# Side-chain edits at the interface of a minibinder with LpoB

The binder covers a surface of the penicillin-binding protein activator LpoB, from Pseudomonadota, that runs from two helices across a strand to neighbouring loops. Small nonpolar residues and glycines are interspersed there with charged side chains. The binder has 70 residues, arranged as two helices joined by a loop.

Target sequence: MKTLLAHPVLRLMCLITVLSGCAVTDRVHNRSASPEARWAVLTLENTTTTPMAGARAEAVARALLHTLGVKEVVRPPAPARDALFDPAPAADTEAAIHWARSAGVRYLLTGTVDEWQYKVGVDGEPAVGLALHIIDVDDGSTVWTGVGARTGWGRDSLAAVAQTLIKSLLAPVVR

Starting binder sequence: EYEKKMKEYEKLFHKVYSILDKKYHKVLVEYLENGGKDPKDNKELREIAKEMFIASKILKKLYLEIEKLR

Predicted structure:
Amino acid sequence: MKTLLAHPVLRLMCLITVLSGCAVTDRVHNRSASPEARWAVLTLENTTTTPMAGARAEAVARALLHTLGVKEVVRPPAPARDALFDPAPAADTEAAIHWARSAGVRYLLTGTVDEWQYKVGVDGEPAVGLALHIIDVDDGSTVWTGVGARTGWGRDSLAAVAQTLIKSLLAPVVR
Amino acid sequence: EYEKKMKEYEKLFHKVYSILDKKYHKVLVEYLENGGKDPKDNKELREIAKEMFIASKILKKLYLEIEKLR
């Protein structure tokens, strides 16, 4: 029983870490990603029925990196972006890492869009669901993953909801 | 008749929101790229948000009229 005092605090810390998903928890997933480094943002994989949701989420995320203080954000060449839209995500990721190394990119922001729609109904609520990953180009490892969803009011745009969600996910790790 | 009107409503709903969403998205991305931190501080974004609010109220009224047919 007396050993449980340390366990309850540890369990609470673990719960906070799991709920945050993006908080500092361990070396592999808790490394900060410096805004002084060169970044690139890939088009997010669109798992929704909304056309162009991946490209729209990418544009908001890329713009937010500037707001978060990232000094250099590089865009992949258009053919590489088209290739990343194809149905081979693992091969697409390796090709993106290969390109990123040649472009001097340290961090790649990638992910999926799982929801991107205005819900048909009384209030027309915008809803966004995302999973984001930061890849360290030097070793190809995923240094951070953030997952979230957000529903706005019927007067909010999808872009505004996405901006709020992506900012809340990325701000703690971009430092 | 409910089903037909609701299907037509969904087309209108998506068309209106597509237009306003595209307009907002473009301005937001530009604002953020220029270091903007809070969309509520941007006059153009606030104006588009007012357009979206008006559109949502009109669409809500139409939706509720169609729901009376159910």

All structures are computed, and each change in binding is a model's prediction rather than a measurement. Each mutant is made from the running best and replaces it only if predicted to be better. Residues belong to the binder unless assigned to the target.

## Aspartate 21 to isoleucine and tyrosine 24 to glutamate

In the first helix, Asp21 forms a salt bridge with target Arg56 and hydrogen bonds with target Tyr118 and Leu158, while Tyr24 rests on target Ser157 and Ala160. The edits leave a far weaker predicted binder. No reliable pose emerges. Losing the aspartate's polar bonds is a plausible cause, but the two effects cannot be separated.

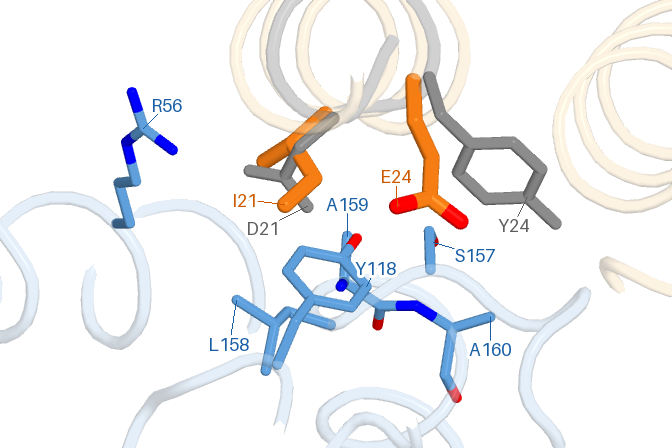
Isoleucine 21 and glutamate 24 overlaid on the earlier pose near target Arg56, Tyr118 and Ser157, with old side chains gray, new ones orange and target residues blue. Throughout, dashed lines are the polar contacts of just the one model drawn; some don't hold up in repeat predictions, and the text doesn't count them.

## Lysine 15 to isoleucine

Lys15, in the first helix, has no persistent contact with the target. The predicted consequence for complex formation is negligible. Isoleucine makes no steady contact either, which probably explains the tolerance.

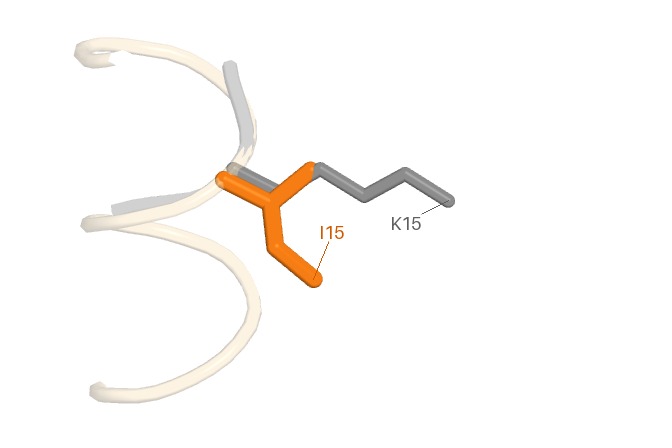
Lysine 15 to isoleucine, with no target residue near enough to draw.

## Phenylalanine 13 to arginine

Phe13, in the first helix, lies against target Tyr118, Lys119, Val120 and Gly124. The edit hardly changes modelled binding and is not kept. Arginine hydrogen-bonds to the backbone of target Tyr118, perhaps offsetting the lost aromatic packing.

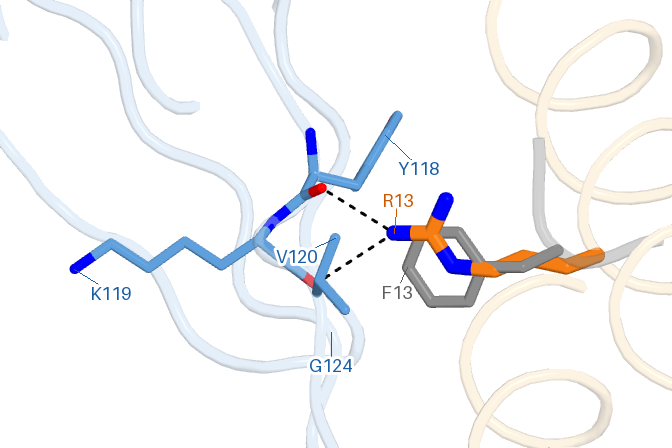
Phenylalanine 13 to arginine beside target Tyr118, Lys119, Val120 and Gly124.

## Phenylalanine 13 to glutamine and tyrosine 24 to lysine

This mutant replaces two rings, Phe13 beside target Tyr118 and Val120, and Tyr24 on target Ser157 and Ala160. In short, the prediction is far worse. The binder cannot be placed with confidence, and either substitution, or both, could be responsible.

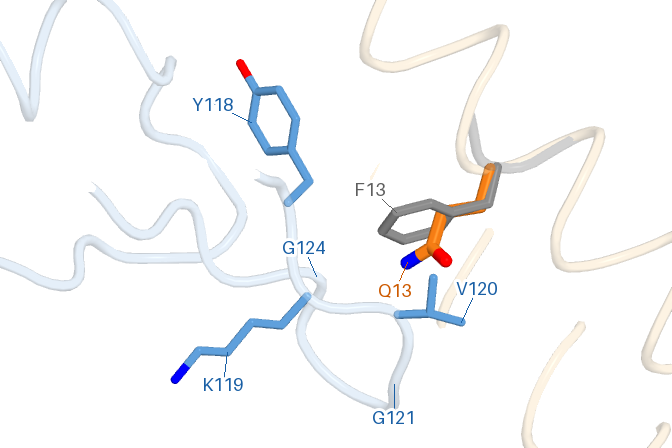
Phenylalanine 13 to glutamine, overlaid on the earlier pose near target Tyr118 and Val120.

## Histidine 25 to glutamate

His25, in the first helix, touches target Arg56 and Ala159 and hydrogen-bonds to the arginine's backbone. The edit yields a binder expected to grip more firmly, and it becomes the running best. Glu25 keeps both neighbours and forms a salt bridge with target Arg56. A second carboxylate near this positive charge, alongside Asp21, likely explains the gain.

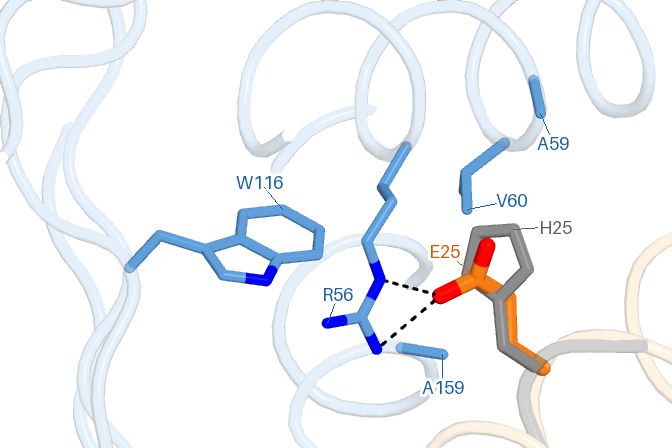
Histidine 25 to glutamate beside target Arg56 and Ala159.

## Proline 39 to glutamine

Pro39, in the connecting loop, sits against target Gln163. The computed verdict is far worse. The mutant has no dependable pose. Proline restricts backbone rotation, so its removal may loosen the loop.

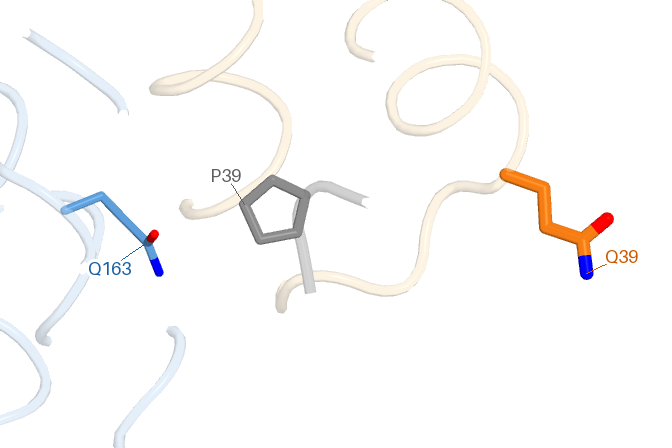
Proline 39 to glutamine, overlaid on the earlier pose near target Gln163.

## Leucine 28 to alanine

Leu28, in the first helix, meets target Ala159 and Gln163. The edit leaves the binder much weaker in the prediction. Alanine makes no lasting contact, and backbone hydrogen bonds from Leu32 to target Thr67 and from Lys37 to target Lys167 disappear. Leucine's bulk probably helps seat this end of the binder.

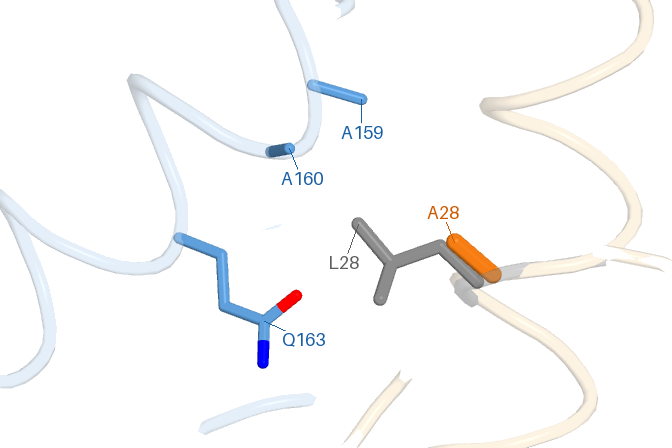
Leucine 28 to alanine beside target Ala159, Ala160 and Gln163.

## Serine 56 to histidine

Ser56, in the second helix, only grazes target Gly154 and Arg155. The consequence for complex formation is a predicted gain, and the edit is carried forward. His56 presses against both residues and reaches target Asp123. The larger ring appears to fill space between two target loops that serine leaves open.

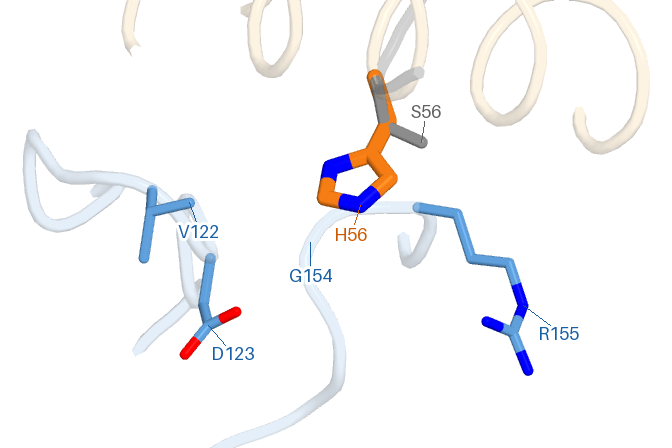
Serine 56 to histidine among target Val122, Asp123, Gly154 and Arg155.

## Tyrosine 9 to phenylalanine

Tyr9, early in the first helix, leans on target Val120. The edit severely hurts modelled binding. No trustworthy pose remains, although only a hydroxyl is removed. The tyrosine's contacts do not explain so large an effect.

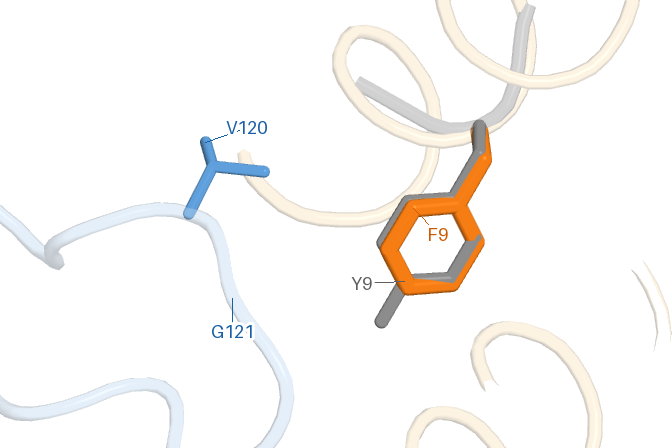
Tyrosine 9 to phenylalanine, overlaid on the earlier pose near target Val120 and Gly121.

## Tyrosine 24 to phenylalanine

Here Tyr24, which covers target Ser157 and Ala160, is edited alone. In a word, the prediction is worse. Phenylalanine retains both contacts, but Tyr17 loses its packing against target Gly154, and His56 against target Arg155. The hydroxyl may help position the binder indirectly.

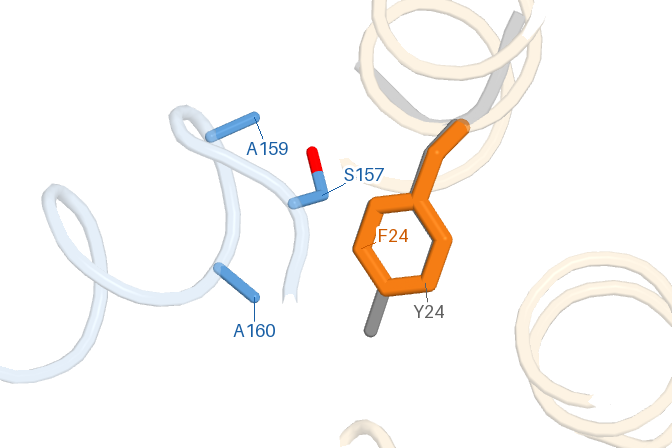
Tyrosine 24 to phenylalanine beside target Ser157, Ala159 and Ala160.

## Proline 39 to serine

The loop's Pro39, against target Gln163, now gives way to a small polar residue. The resulting binder is expected to grip far less firmly than the running best. Serine has no stable contact, the pose shifts, and Leu32 and Gly36 lose their backbone hydrogen bonds to target Thr67. Both replacements of this proline fit a role in shaping the loop.

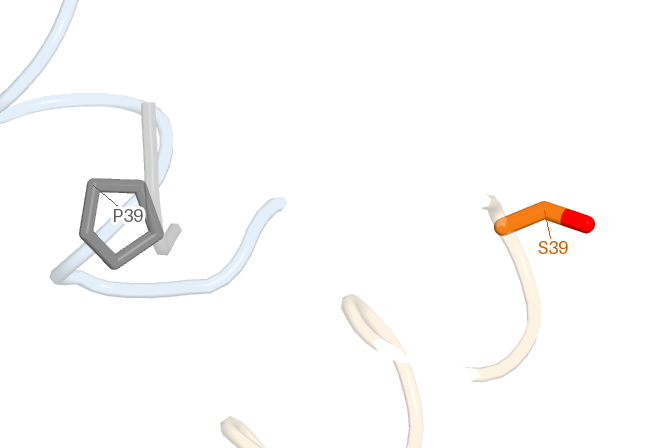
Proline 39 to serine, with the old binder overlaid on the new pose and no target residue near enough to draw.

## Glutamate 1 to methionine and methionine 52 to tyrosine

Glu1, at the amino terminus, has no regular target partner, whereas Met52, in the second helix, touches target Asp156 and Ser157. The computed verdict is better, and both edits join the running best. Met1 remains unengaged, Tyr52 lies on target Ser157, and Asp21 regains a hydrogen bond to target Tyr118. Its location makes Tyr52 the likelier contributor, but neither edit is tested alone.

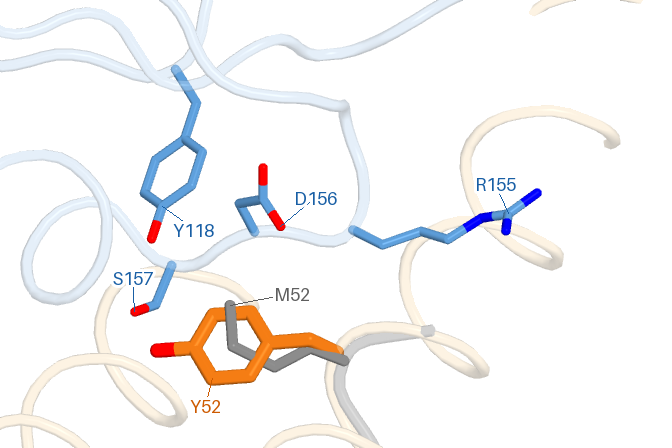
Methionine 52 to tyrosine near target Tyr118, Arg155, Asp156 and Ser157.

## Tyrosine 17 to asparagine and tyrosine 63 to glutamate

Tyr17, in the first helix, contacts target Tyr118 and hydrogen-bonds to the backbone of target Gly154. Tyr63, in the second, covers target Gly121 and Val122. The pair leaves a much weaker predicted binder. Its placement becomes uncertain, possibly because shorter polar side chains cannot replace the rings' packing, though each edit's share is unknown.

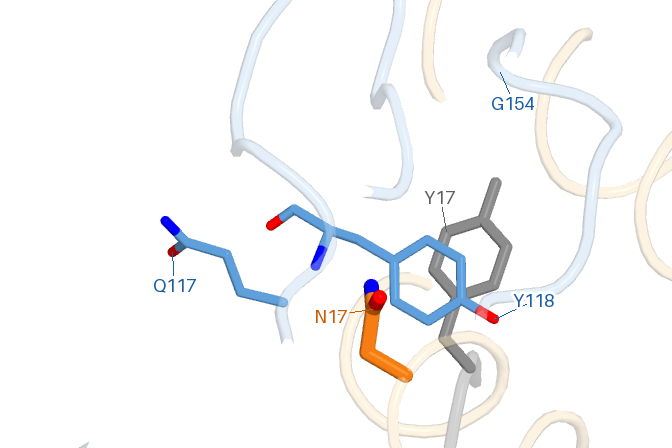
Tyrosine 17 to asparagine, overlaid on the earlier pose near target Gln117, Tyr118 and Gly154.

## Tyrosine 63 to asparagine

This mutant changes only Tyr63, over target Gly121 and Val122. The predicted consequence for complex formation is a large loss. No convincing pose is found, suggesting that this nonpolar stretch of target loop needs a broad side chain against it.

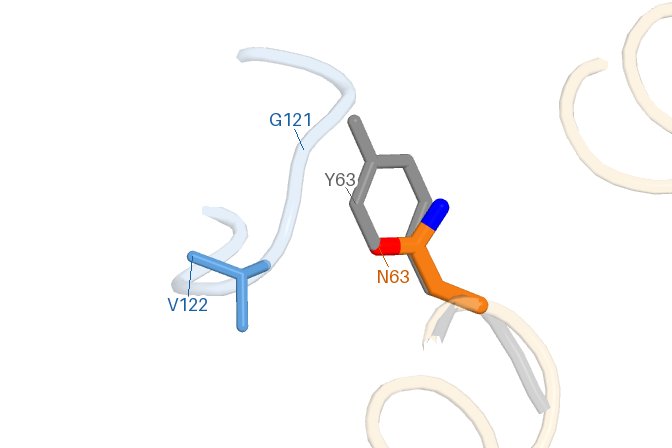
Tyrosine 63 to asparagine, overlaid on the earlier pose near target Gly121 and Val122.

## Leucine 32 to methionine and lysine 37 to aspartate

Leu32, late in the first helix, nestles against target Ala63, Leu64 and Gln163. Its backbone bonds to target Thr67, and that of the loop's Lys37 to target Lys167. The edits leave modelled binding about unchanged and are not kept. Met32 additionally reaches target Val60, while Asp37 touches target Thr67, forms a salt bridge with target Lys167 and moves its backbone bond to target Gln163. The costs of ordering methionine and desolvating aspartate may cancel these gains.

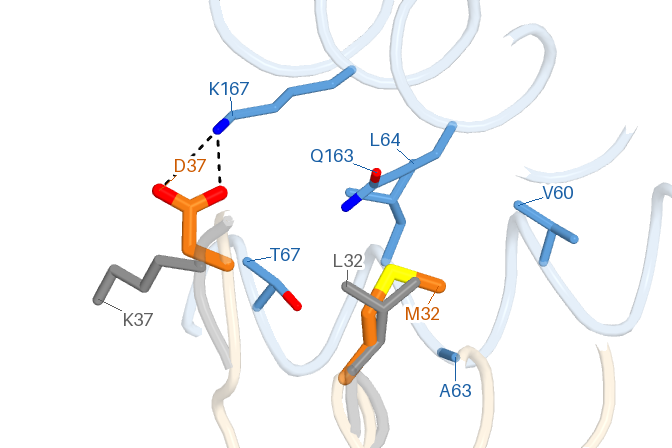
Leucine 32 to methionine and lysine 37 to aspartate near target Val60, Thr67, Gln163 and Lys167.

## The final design and what LpoB favours

The overall best carries glutamate 1 to methionine, histidine 25 to glutamate, methionine 52 to tyrosine and serine 56 to histidine. It is predicted to bind far better than the start, with a confidently modelled interface.

Final binder sequence: MYEKKMKEYEKLFHKVYSILDKKYEKVLVEYLENGGKDPKDNKELREIAKEYFIAHKILKKLYLEIEKLR

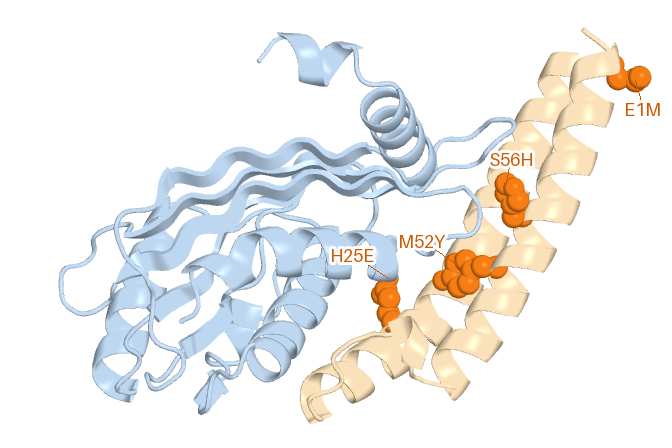
The final complex, with the target pale blue, the binder pale orange and side chains that differ from the start as orange spheres.

The predictions favour acidic side chains at binder positions 21 and 25, facing target Arg56, and histidine at 56 to reach between the target's loops. They favour tyrosines at 9, 24 and 63, a bulky nonpolar leucine at 28 and proline at 39. Support for Asp21, Tyr17 and Tyr52 is less direct, since each is changed only alongside another residue.

Arginine at 13, isoleucine at 15 and the pairing of methionine 32 with aspartate 37 are tolerated without predicted benefit. The edits to avoid are those that shrink the side chains at 28 or 63, remove the hydroxyls at 9 or 24, or replace the loop proline.